User: How does a binder cover a site that mixes greasy side chains with polar groups and exposed loop backbone? The target is the FAS1 domain of Arabidopsis thaliana fasciclin-like arabinogalactan protein 6, and the design is a 94-residue minibinder.

Target: PINLTAILEAGHQFTTLIQLLNTTQVGFQVSVQLNSSDQGMTIFAPTDNAFNKLKPGTLNSLTYQQQIQLMLYHIIPKYYSLSDLLLASNPVRTQATGQDGGVFGLNFTGQAQSNQVNVSTGVVETRINNALRQQFPLAVYVVDSVL

Starting binder: MSERELRRAIRLAIRLFRRIRRRARRLYRRTRSPEDKRVYRRVLRAVDRFERSDRSERDAKRAIDELKELAKKHPRAMLNVAFNVIHLLMLFGD

Structure prediction before any mutation:
Amino acid sequence: PINLTAILEAGHQFTTLIQLLNTTQVGFQVSVQLNSSDQGMTIFAPTDNAFNKLKPGTLNSLTYQQQIQLMLYHIIPKYYSLSDLLLASNPVRTQATGQDGGVFGLNFTGQAQSNQVNVSTGVVETRINNALRQQFPLAVYVVDSVL
Amino acid sequence: MSERELRRAIRLAIRLFRRIRRRARRLYRRTRSPEDKRVYRRVLRAVDRFERSDRSERDAKRAIDELKELAKKHPRAMLNVAFNVIHLLMLFGD
Repeated sequence: PINLTAILEAGHQFTTLIQLLNTTQVGFQVSVQLNSSDQGMTIFAPTDNAFNKLKPGTLNSLTYQQQIQLMLYHIIPKYYSLSDLLLASNPVRTQATGQDGGVFGLNFTGQAQSNQVNVSTGVVETRINNALRQQFPLAVYVVDSVL
Repeated sequence: MSERELRRAIRLAIRLFRRIRRRARRLYRRTRSPEDKRVYRRVLRAVDRFERSDRSERDAKRAIDELKELAKKHPRAMLNVAFNVIHLLMLFGD
């Protein structure tokens, strides 16, 4: 079975993300969902540098439920390659529940010739730097800003 | 925070507060729970107070503090606006 934690550990710069996935149990939910879903998953992994850009104390000021929502916002419940993201209809819905019309979606833009994709929340925009994995049923993309 | 950074943060906060108001209005109309309706009304009042103010950093922090307290006291009701509140905390939070 696919082990998200092992993939992130191999990347060496995802200490904070791994800790948050553990404490929120979202990592466990991803495991269960990957085993049961035909559509796969796409995960945006902020680096430790991305978390360091936040003001000191920001993560500690989040409630447990807010930490869960933050993690879920980085997860799309469908496999997308980089080319798929360029063709996707914005906004793409995340696991973070926006029950009333998908205001919690991600917007993807880019240049097909360079295969360069930017992800935007409408507040934060960052480039997808690279992929830790891009093989169905799981894509894991590195971002240098917390979404 | 530099003056340029502060101006950018305020512009982003205005956008986030608008998103919160839109969602809270929708939730207020759709929920059948009187307790949840009261929570969403308080969200709307906090946002309205900011919108009617000078929209300074102090005004934004006052509204954020109220949303933060609502999220602590009413975590399920506030889940539906959680993303935007998280991003406000990232802009101005302690």

Expert: It has to fit the leucines, valines and aromatic rings while giving partners to any polar groups it shields from water. None of these binders has been made or assayed, so every structure and outcome is a prediction.

User: The first trial makes L12->F and R23->M in binder helix 1. What happens?

Expert: It ranks far lower than the start, which stays the running best. L12 grazes target V123 and R23 rests on target V103 and F104, but the variant cannot be placed reliably. Either the added bulk or the lost charge could be responsible.

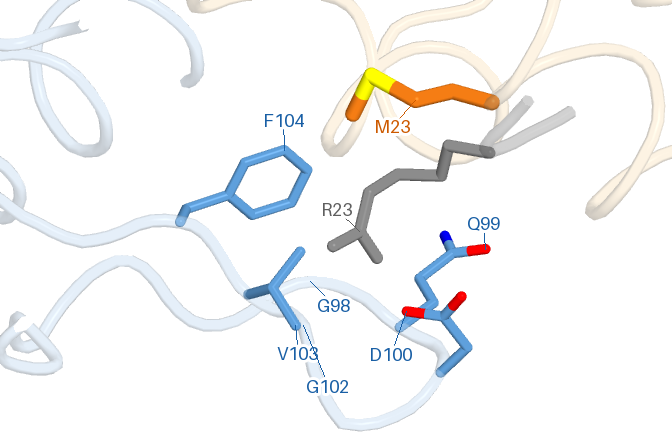
R23->M, with the old side chain gray, the new one orange, and target residues including V103 and F104 blue. Only one of the repeated predictions is pictured each time, with dashes for its possible hydrogen bonds; the text counts only contacts that most of the models share.

User: What about L89->N and F92->E in helix 4?

Expert: The pair underperforms badly in silico and is dropped. L89 lightly meets target T58, L62 and Q66, and F92 brushes target K55. The variant has no dependable pose. Even peripheral hydrophobic cover may matter, though the two effects cannot be separated.

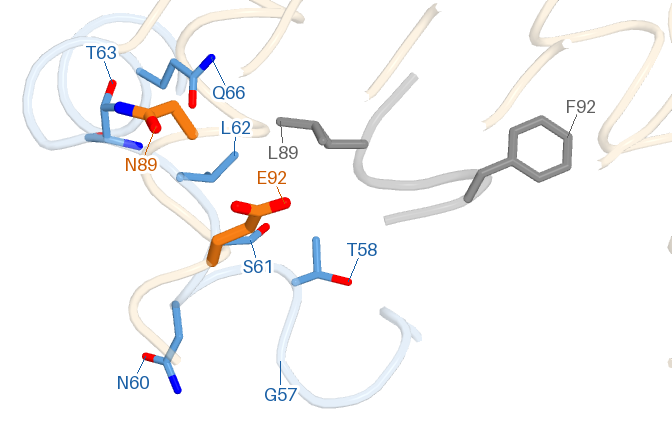
L89->N and F92->E laid onto the earlier pose, near target T58, L62 and Q66.

User: And G93->Y, in the binder's terminal loop?

Expert: It ranks far lower, so glycine stays. G93 just reaches target K55, while the tyrosine variant's placement is uncertain. A large ring may not fit here.

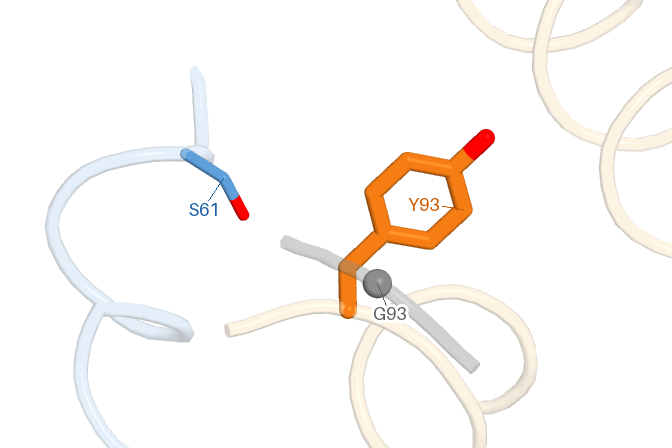
G93->Y with target S61.

User: How does N80->K in helix 4 fare?

Expert: Lysine ranks lower and is discarded. N80 sits at the fringe of target Q99 and F104, and no trustworthy contacts emerge for K80. A positive charge may be awkward to accommodate there.

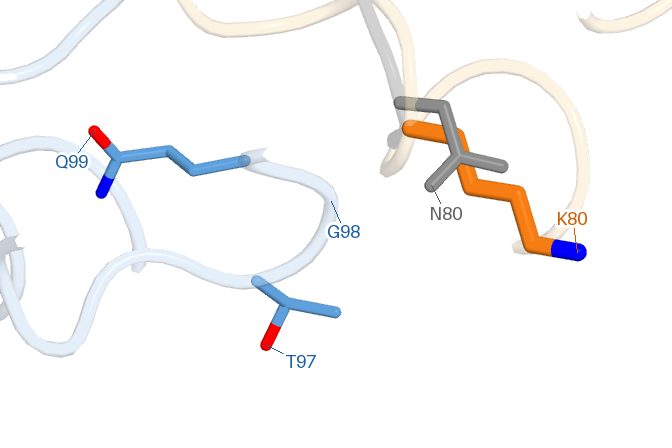
N80->K beside target T97, G98 and Q99.

User: What does F83->A do in the same helix?

Expert: It underperforms the start by a wide margin in silico. F83 lies against target Y73, F104 and T121, and with alanine the complex has no clear arrangement. A methyl group probably leaves this aromatic patch underfilled.

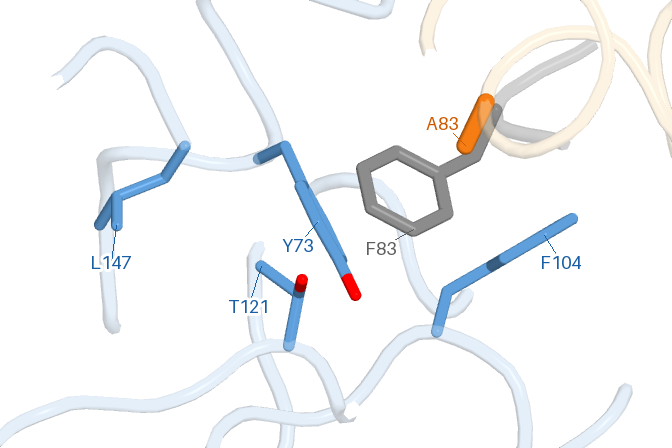
F83->A with target Y73, F104, T121 and L147.

User: And L91->M, further along helix 4?

Expert: This ranks lower, leaving the start as the running best. L91 hydrogen-bonds through its backbone to target K55, whereas the variant's pose is unresolved. Methionine has the same backbone, so that contact does not explain the result.

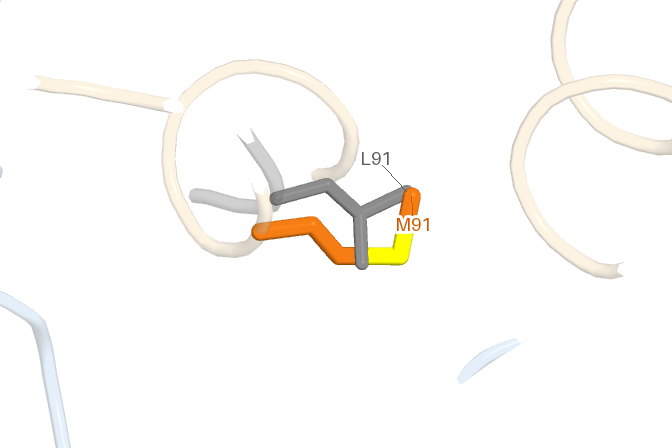
L91->M, with no target residue near enough to draw.

User: What comes of K68->Q in helix 3?

Expert: It ranks far higher and becomes the running best. Where K68 only skims target S61, Q68 hydrogen-bonds to the backbone of S61 and to target Q66. A neutral amide can both donate and accept hydrogen bonds, which plausibly suits this polar edge. The gain comes even though binder R19 loses its bond to the target T121 backbone and binder R26 leaves target D100.

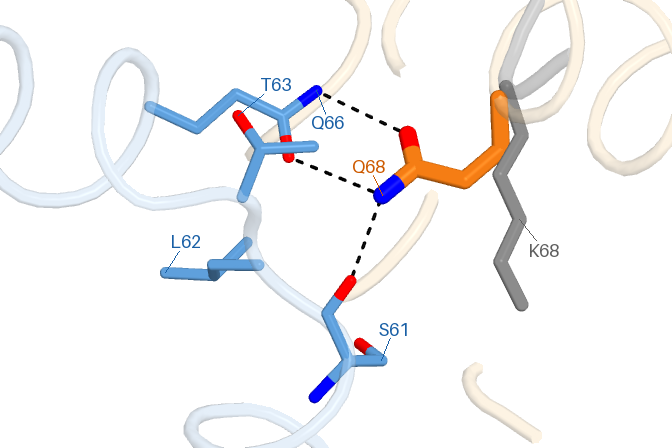
K68->Q among target S61, L62, T63 and Q66.

User: Suppose R15->M and L27->A are added in helix 1?

Expert: Together they outperform the running best in silico, and both carry forward. R15's hydrogen bond to the target G122 backbone gives way to faint methionine contact with G122 and V123. A27 largely withdraws from target D100, where L27 rested, and binder R26 gains a salt bridge to D100. Trading a greasy neighbor for a countercharge may suit that carboxylate, but neither mutation can be credited alone.

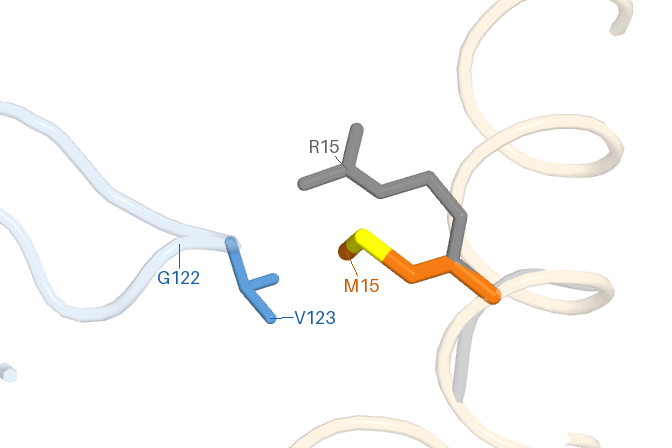
R15->M beside target G122 and V123.

User: What about G93->S in the terminal loop?

Expert: The ranking is about level, and glycine is kept. Serine leans on target T58, whereas glycine only grazes target K55. A small side chain seems tolerated, without a predicted benefit.

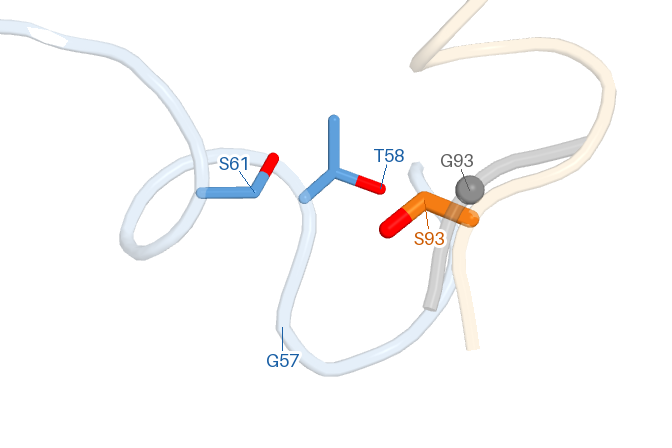
G93->S near target G57, T58 and S61.

User: How about L16->F in helix 1 with M90->E in helix 4?

Expert: This trial ranks far lower and is set aside. L16 covers target V123, and M90 nestles against target L54, L70 and V146, but neither replacement holds a consistent contact. The binder shifts, losing its R26 salt bridge and the contacts of its A82 and F83 with target Q69 and Y73, respectively. Burying a carboxylate among hydrophobic residues is probably costly, although the larger F16 may contribute.

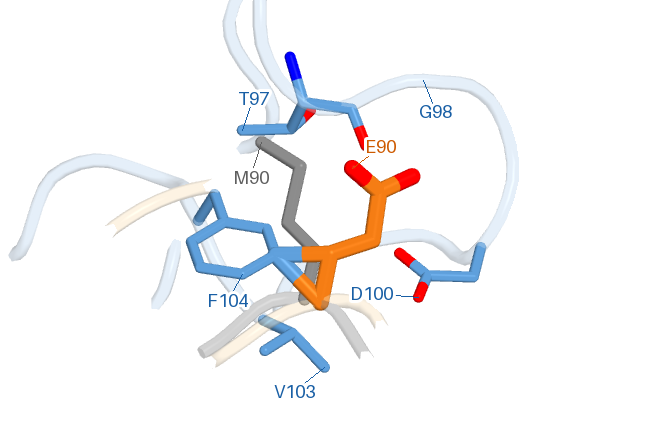
M90->E, with the old binder laid onto the new pose, near target D100, V103 and F104.

User: What happens with N80->Q in helix 4?

Expert: It roughly ties with the running best, which keeps asparagine. By now N80 sits against target Q99 and D100 and hydrogen-bonds to their backbone. Glutamine retains the packing without those bonds, suggesting they are dispensable.

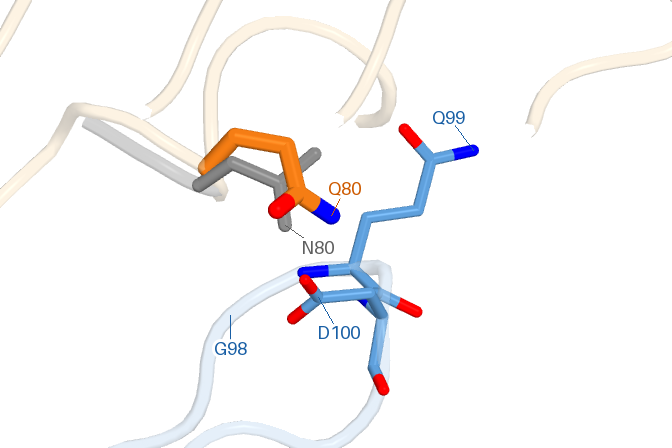
N80->Q with target G98, Q99 and D100.

User: And F83->I, a turn along that helix?

Expert: Isoleucine ranks higher, giving a new running best. It keeps target Y73 and F104, gives up T121, and adds Q69 and A96. Meanwhile binder H87 settles against target Y73 and T121, and binder L79 against target Q65. Given the alanine result, this position appears to need hydrophobic bulk, with a compact, branched shape perhaps letting its neighbors fit more closely.

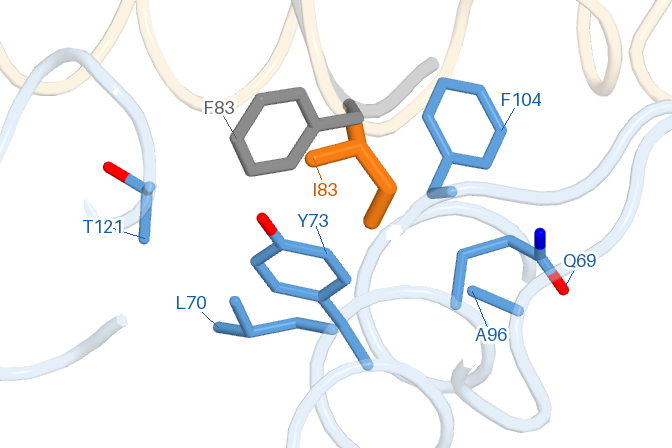
F83->I among target Q69, Y73, A96 and F104.

User: How does V85->L in helix 4 compare?

Expert: Its rank is essentially unchanged, so valine stays. Either side chain only brushes target Q66. Binder D36 loses a hydrogen bond to target Q99, and binder L79 and H87 part from target Q65 and L147, respectively, with no evident net cost.

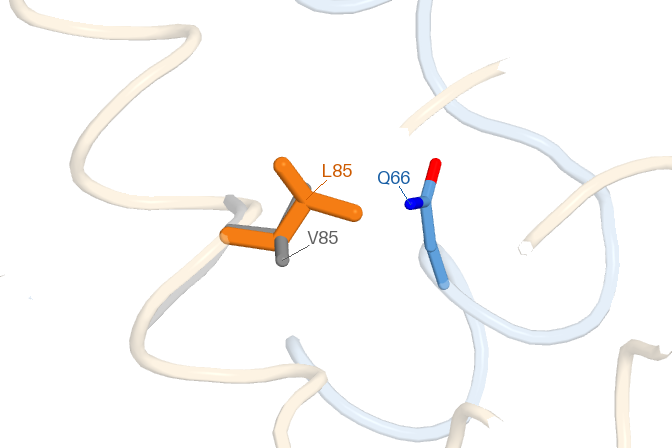
V85->L beside target Q66.

User: What does L12->H do in helix 1?

Expert: It performs about equally in silico and is not adopted. Both residues lie against target V123, and histidine adds a hydrogen bond to its backbone. That bond may merely repay the cost of taking a polar ring out of water.

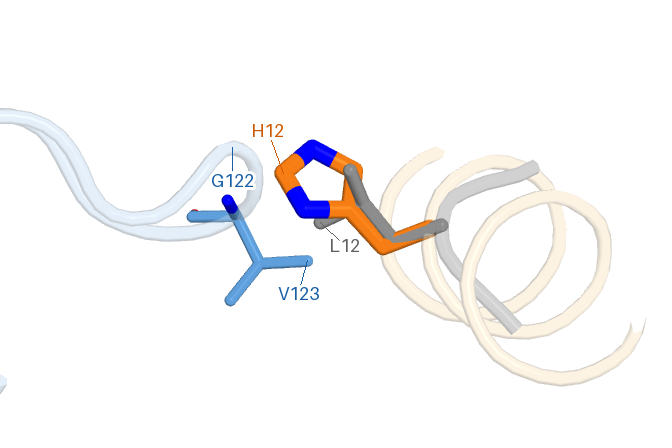
L12->H near target G122 and V123.

User: And G93->A in the terminal loop?

Expert: Alanine ranks about the same, and the running best stands. Glycine's glancing contacts with target K55 and T58 become firmer packing against T58. Binder R30 gains a hydrogen bond to the target D100 backbone, while binder L79 loses target Q65. As with serine, a small residue seems to fit without helping.

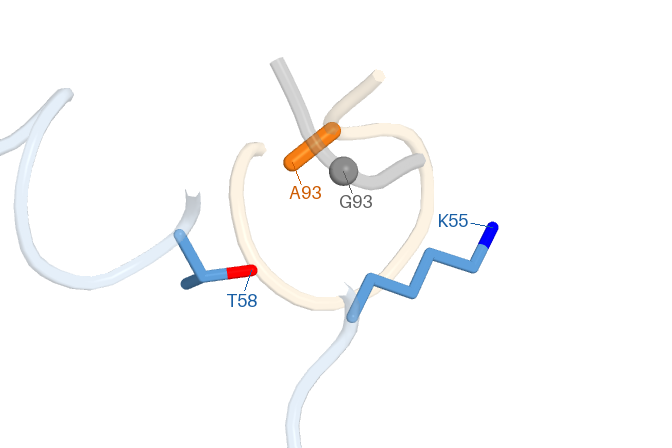
G93->A with target K55 and T58.

User: Which design is best overall?

Expert: The one carrying R15->M, L27->A, K68->Q and F83->I. It ranks far higher than the start, and its interface is confidently predicted.

Its sequence: MSERELRRAIRLAIMLFRRIRRRARRAYRRTRSPEDKRVYRRVLRAVDRFERSDRSERDAKRAIDELQELAKKHPRAMLNVAINVIHLLMLFGD

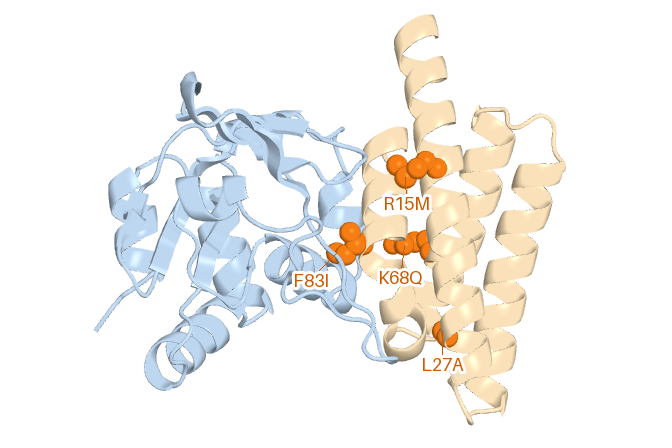
The whole final complex, with the target pale blue, the binder pale orange, and side chains that differ from the start as orange spheres.

User: So what does this target want from a binder?

Expert: The predictions favor a hydrophobic center on binder helix 4. I83 meets target Y73, A96 and F104, I86 meets target L62 and L70, and M90 meets target L54, L70 and V146, with binder H87 alongside on target Y73 and T121. At binder position 83, branched aliphatic bulk is preferred to a phenyl ring. From helix 1, L12 and L16 cover target V123.

Around that center, they favor matched polar partners. The clearest case is glutamine at binder position 68, bonding to target S61 and Q66. Either neutral amide serves at binder position 80, beside target Q99 and D100. Binder R26 pairs with target D100 and binder R23 engages target V103 and F104, though neither arginine's contribution is isolated.

The predictions disfavor alanine at binder position 83, lysine at 80, methionine at 91 and tyrosine at 93, where small residues are tolerated. With less certainty, because these mutations come in pairs, they also argue against a negative charge at 90, polar replacements at 89 and 92, phenylalanine at 12 or 16, and giving up R23.